# Reading a minibinder's interface with a bacterial phosphoesterase

The target is a bacterial phosphoesterase.

Target sequence: MKIAVISDTHMGTPSEWLDQVYTTWLAPADILVHCGDITSPATWSYFMQHDNFFCVRGNCDWDPQLVDQLSPMISTQIGDLTLGVTHGWGPRSHVAYTVAEAFGPGYDLVCYGHTHRRDWSRLGGVQLVNPGSLGESHSLAIVTVAEDGDMDCEFIDAG

Starting binder: QKQGNDLDRINSDGVAEFLKSNMDEVEEMIEKHKGEKKAKKARKKYDKLKKRFDKELPEGKKLPPREMFAFLQKYYRELAKIANIMAQ

Predicted starting complex, target first:
Amino acid sequence: MKIAVISDTHMGTPSEWLDQVYTTWLAPADILVHCGDITSPATWSYFMQHDNFFCVRGNCDWDPQLVDQLSPMISTQIGDLTLGVTHGWGPRSHVAYTVAEAFGPGYDLVCYGHTHRRDWSRLGGVQLVNPGSLGESHSLAIVTVAEDGDMDCEFIDAG
Amino acid sequence: QKQGNDLDRINSDGVAEFLKSNMDEVEEMIEKHKGEKKAKKARKKYDKLKKRFDKELPEGKKLPPREMFAFLQKYYRELAKIANIMAQ
């Protein structure tokens, strides 16, 4: 299973660049996760074309449509995978710890954003991924989950 | 494949910290624009919201996850209205 993880898009409208990113790395993934700060309903609507799209509300997502439609946190089961998603909050140096504590070791994978910094780490028995900022750094992550539950992460520089 | 959102599994203390952090961010935005007409309007609404929040969720109070999430949604919706004042 492949999970594409993006965050912190900060885009007003979809672009030709975003369409290339989507077609190349996001559309082929089984699951698409956006960890917040999508910022515009147009960009949110664009990603909804993915059959398995999960999106949380970030700290810059104040548009009334986004506030109404998006949860600040997601907790879901995908096959045998317990997946958590949140944007993250608090001081940059502590976000990973705060997120890991909020979800806890009952989660196989927790996806977060906010820091604009890539992370693939285990804290408190939780595997964390932060893809970095799609908008600022053109960064995304592909998490591969094997049938035995082993996970691997590849960070992509989307150009 | 469109799975429901099972928020009962999330730590209630983490949900409360998330809301407090977002409230602090909005207050910081108001302070950066201190003296502006929109910031004065937003400050009045923020102070009322903060006072109510502190009264309803005082330090050490615990809620079950579902109740904590409902509490979060209520206050986050109000906070969004204040943030939108600052975005205008």

All structures and binding outcomes here are computed predictions, and none comes from an experiment.

## The binder's N-terminal loop

Q: Does Q1R reduce the binder's predicted affinity for the target?

A: No, predicted affinity stays about the same, so the starting design remains the reference for comparison. The binder's Gln1 only grazes target Phe54, and arginine finds no lasting partner. A salt bridge appears elsewhere, between binder Arg77 and target Asp68, without a net benefit.

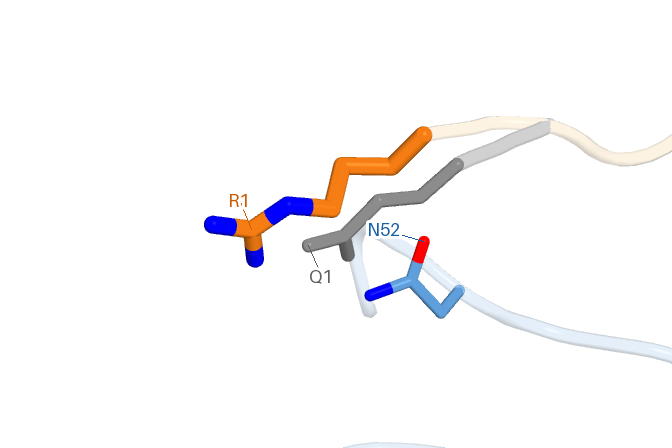
Q1R near target Asn52, with the old side chain in gray, the new one in orange and the target in blue. Dashes in these pictures mark polar contacts in a single prediction; the discussion ignores those that don't recur across predictions.

Q: Is the D6T variant predicted to bind less well than the reference?

A: Yes, weaker binding is predicted. The binder's Asp6 hydrogen-bonds through its backbone to target Ser75. Threonine's branched side chain may disturb the loop shape behind that pairing, but the variant cannot be placed reliably on the target, so the cause is uncertain.

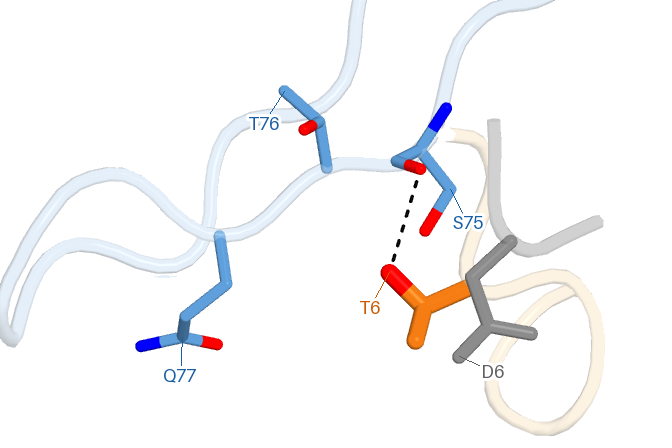
D6T beside target Ser75, Thr76 and Gln77.

Q: K2Q: keep or toss, binding-wise?

A: Either, since predicted binding is unaffected; the reference retains Lys2. This lysine has no stable contact, whereas glutamine hydrogen-bonds to the backbone of target Cys55 and rests against target Ile74. Added contacts need not bring an advantage.

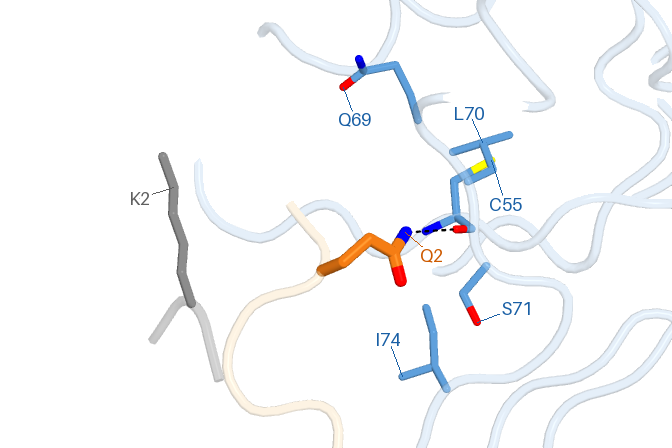
K2Q near target Cys55, Ser71 and Ile74, with the old binder overlaid on the new pose.

Q: Does R9E lower the modelled affinity?

A: Yes, it lowers modelled affinity, and Arg9 stays. The binder's arginine lies against target Tyr107, while the glutamate variant has no dependable bound structure. Reversing the charge may be unfavorable here, though no contacts are available to confirm that.

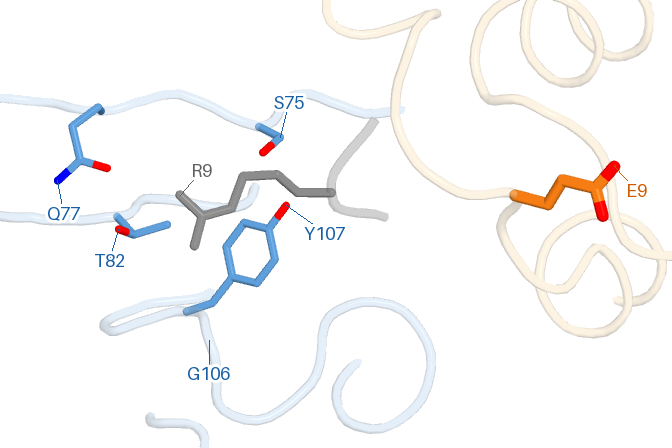
R9E overlaid on the earlier design's pose, near target Gln77, Gly106 and Tyr107.

## The helical face and the loop tip

Q: Would the G14A variant be expected to bind less well than the reference?

A: No; much better binding is expected, and this variant becomes the reference. Gly14, in the binder's helix 1, only brushes target Met73, Trp89 and Ala102. Alanine adds a methyl group that settles against Trp89 and Ala102. It probably fills a small hydrophobic gap, and may also steady the helix, since alanine favors helices more than glycine does.

In helix 3, binder Phe69 gains contact with target Met73, binder Gln73 hydrogen-bonds to the backbone of target Val67, and binder Arg77 pairs with target Asp68. Binder Ala80 loses its contact with Val67.

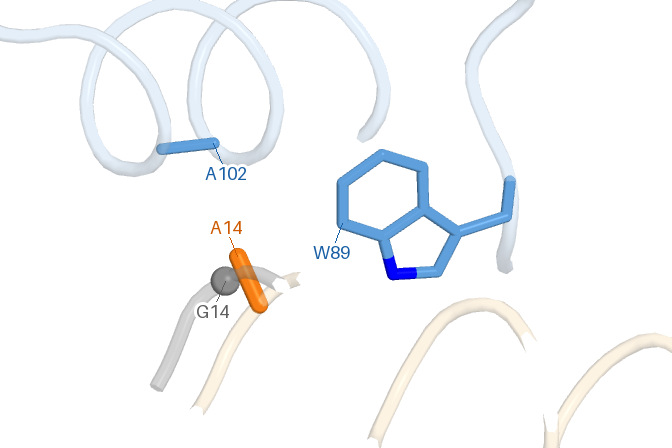
G14A beside target Trp89 and Ala102.

Q: F69K: keep or toss, as far as binding goes?

A: Toss; predicted binding worsens. Phe69, in the binder's helix 3, covers target Pro72 and Met73, while lysine holds no consistent contact. A flexible, charged side chain is probably a poor substitute for a ring on this nonpolar patch. Binder Gln73 also loses its hydrogen bonds to target Arg57 and Val67, and binder Tyr76 parts from target Trp62.

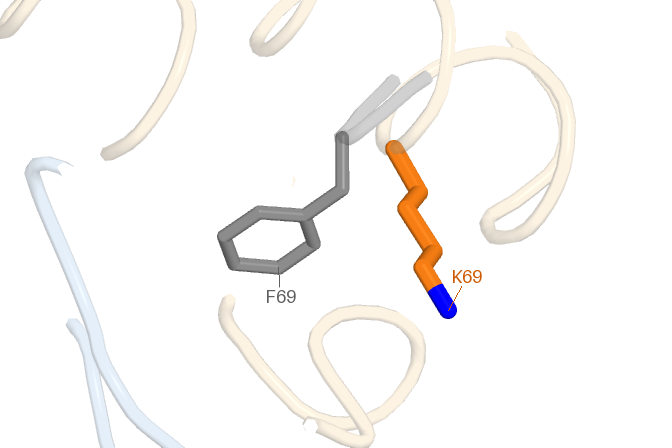
F69K with the old binder overlaid on the new pose and no target residue near enough to draw.

Q: With Ala14 in place, does K2Q reduce the predicted affinity?

A: No, it leaves predicted affinity as is, and Lys2 stays. The lysine still lacks a steady partner, and glutamine now merely skims target Phe53, Phe54, Cys55 and Ile74. Its earlier hydrogen bond does not recur, which suggests a loosely held loop tip.

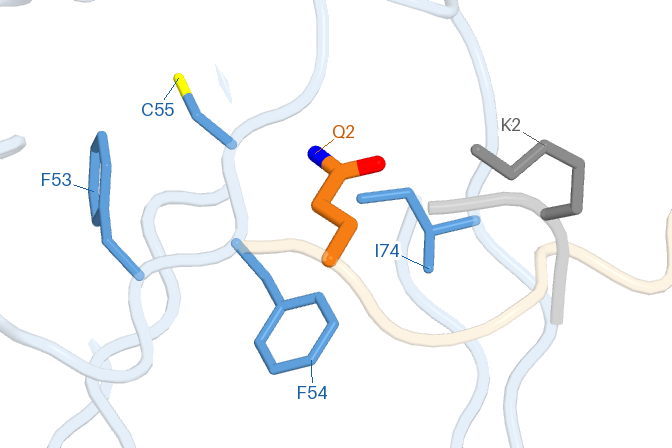
K2Q near target Phe53, Phe54, Cys55 and Ile74, with the old binder overlaid on the new pose.

Q: Is weaker binding predicted for the F69W variant?

A: No, comparable binding is predicted, and the reference keeps Phe69. Tryptophan covers target Pro72 and Met73 as phenylalanine does. Binder Gln73 loses the same hydrogen bonds as with F69K, so lysine's penalty more likely reflects lost packing than those bonds.

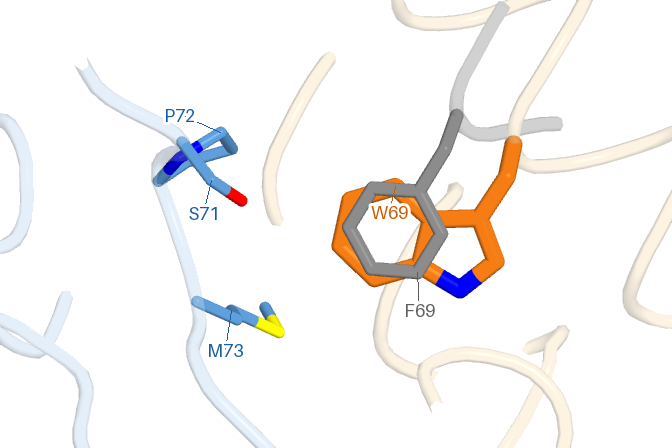
F69W beside target Ser71, Pro72 and Met73.

Q: F18I: keep or toss for binding?

A: Keep; predicted binding improves greatly, and the new reference carries Ala14 and Ile18. In helix 1, both phenylalanine and isoleucine touch target Pro72, Met73 and Trp89, so the partners alone do not explain the gain.

The smaller side chain may let the helix sit more snugly. Consistent with that, binder Ala14 reaches target Met73, binder Val15 reaches target Pro72, and binder Asn11 gains a hydrogen bond to the backbone of target Ala102. Some loop contacts lapse, including binder Arg9 against target Tyr107.

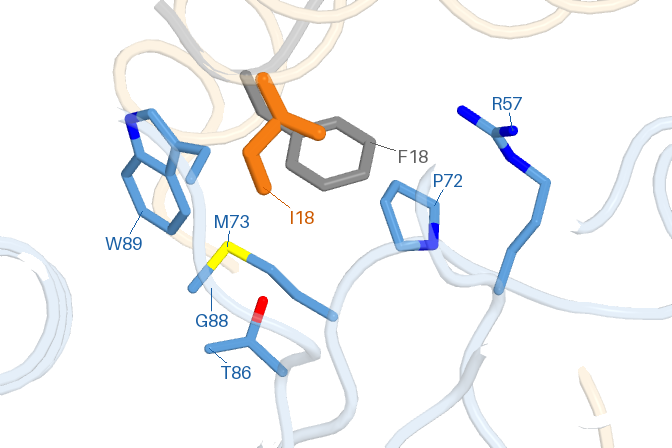
F18I among target residues including Pro72, Met73 and Trp89.

## Along the loop and around the hydrophobic patch

Q: Does I10V reduce the computed affinity?

A: No, computed affinity is about the same, and Ile10 stays. This binder loop residue lies across target Met73, Ile74 and Ser75. Valine, one carbon smaller, retains only Met73, so the wider reach appears dispensable.

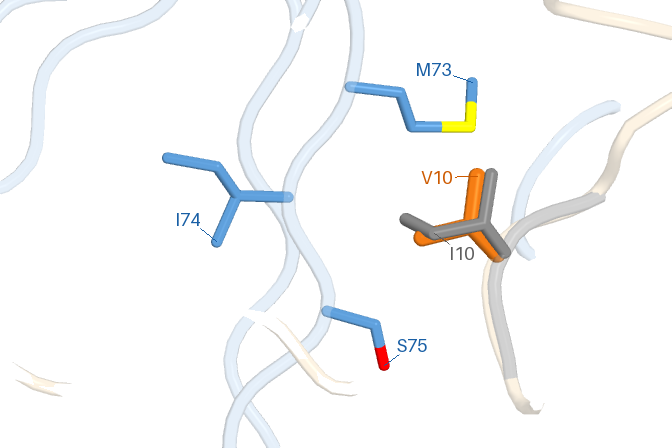
I10V beside target Met73, Ile74 and Ser75.

Q: Should the E25D variant be expected to bind less well than the reference?

A: No, similar binding is expected, and Glu25 remains. From the binder's helix 1, glutamate leans on target Asn59 and hydrogen-bonds to it, whereas the shorter aspartate hardly reaches it. That bond seems to add little, perhaps because water can replace it.

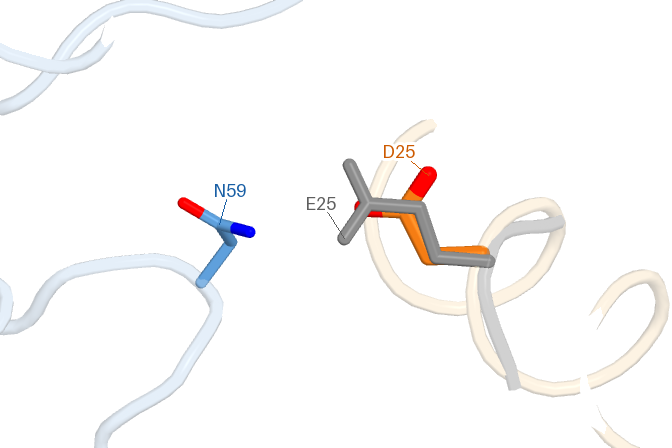
E25D beside target Asn59.

Q: Q1T: keep or toss, binding-wise?

A: Either. Predicted binding is unaffected, and the reference retains Gln1. That residue now just grazes target Gln69, and threonine makes no lasting contact. As with Q1R, the chain's first side chain appears to matter little.

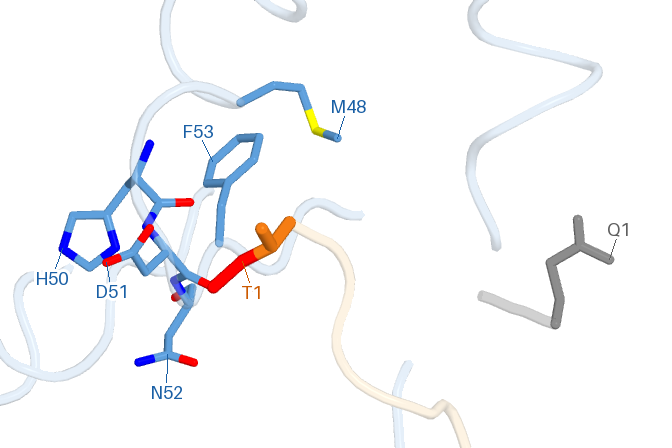
Q1T near target Met48, Asp51 and Asn52, with the old binder overlaid on the new pose.

Q: Does G4N weaken the predicted affinity?

A: No, predicted affinity holds level, and Gly4 stays. Both residues hydrogen-bond to target Thr76 through the binder's backbone, which may explain the tolerance. Asparagine also touches target Phe54, to no evident advantage.

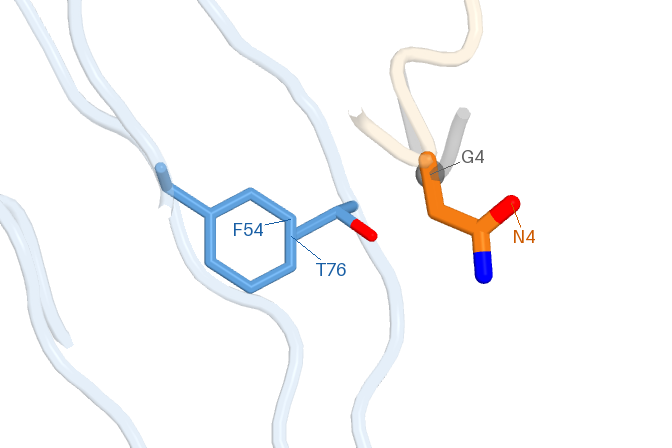
G4N beside target Phe54 and Thr76.

Q: Is the L72Q variant predicted to bind less well than the reference?

A: No; it is predicted to bind better, and the mutation joins the reference. Leu72, in the binder's helix 3, touches target Pro72 in the starting design but has no steady contact by this stage. Glutamine rests on Pro72 and hydrogen-bonds to target Arg57. Its amide plausibly suits a boundary where nonpolar surface meets a charged group.

Other changes may contribute. Binder Asn5 and Gln73 gain hydrogen bonds to target Ser71 and Asp68, respectively, while target Trp62 trades contact with binder Asn22 and Leu79 for binder Met29.

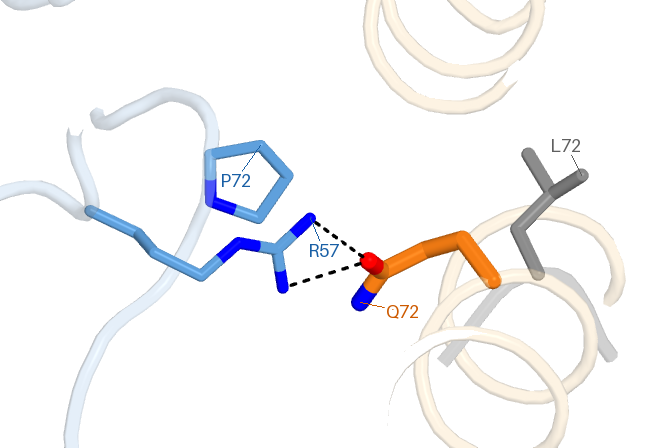
L72Q beside target Arg57 and Pro72.

Q: R9V: keep or toss, where binding is concerned?

A: Either, as predicted binding barely shifts; Arg9 stays. In this reference the arginine only skirts target Ser75, Tyr107 and nearby residues, and valine brushes those two as well. A positive charge thus seems unnecessary here. The R9E penalty may stem from adding a negative one, although that mutation is made in a different reference.

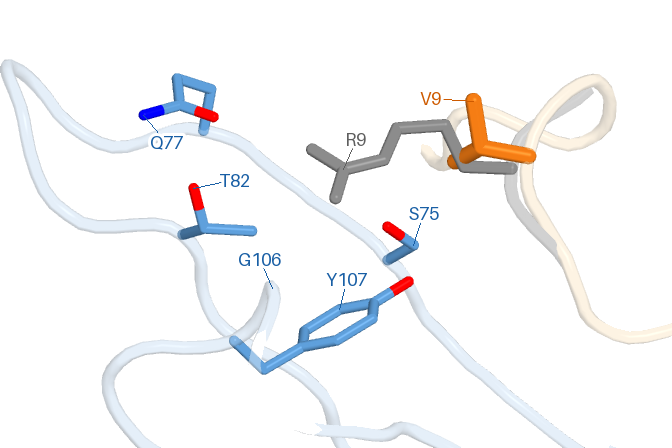
R9V near target Ser75, Gln77 and Tyr107.

## The whole interface

The best design overall carries G14A, F18I and L72Q, and is predicted to bind far better than the start.

Final binder: QKQGNDLDRINSDAVAEILKSNMDEVEEMIEKHKGEKKAKKARKKYDKLKKRFDKELPEGKKLPPREMFAFQQKYYRELAKIANIMAQ

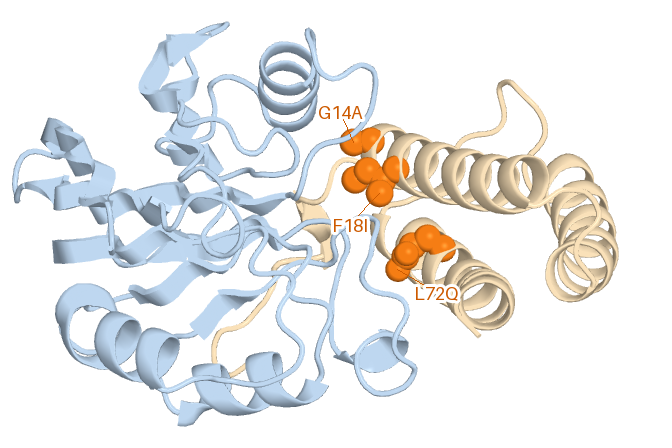
The final complex, with the target in pale blue, the binder in pale orange and the side chains changed by G14A, F18I and L72Q as orange spheres.

The predictions favor compact nonpolar side chains against the target's Pro72, Met73 and Trp89 patch: alanine over glycine at binder position 14, and isoleucine over phenylalanine at 18. In helix 3, they favor an aromatic ring at 69 and glutamine at 72, within reach of target Arg57. Binder Gln73, Tyr76, Arg77, Ala80, Ala83 and Asn84 extend the modelled interface over target Trp62, Val67 and Asp68, though no variant tests them directly.

The binder's loop attaches through hydrogen bonds from positions 4 to 6, around target Ser75 and Thr76, and the predictions favor retaining Asp6. Binder positions 1, 2, 4, 10 and 25 tolerate the mutations tried. The substitutions to avoid, by prediction, are threonine at 6, glutamate at 9 and lysine at 69, with the structural reasons uncertain for the first two.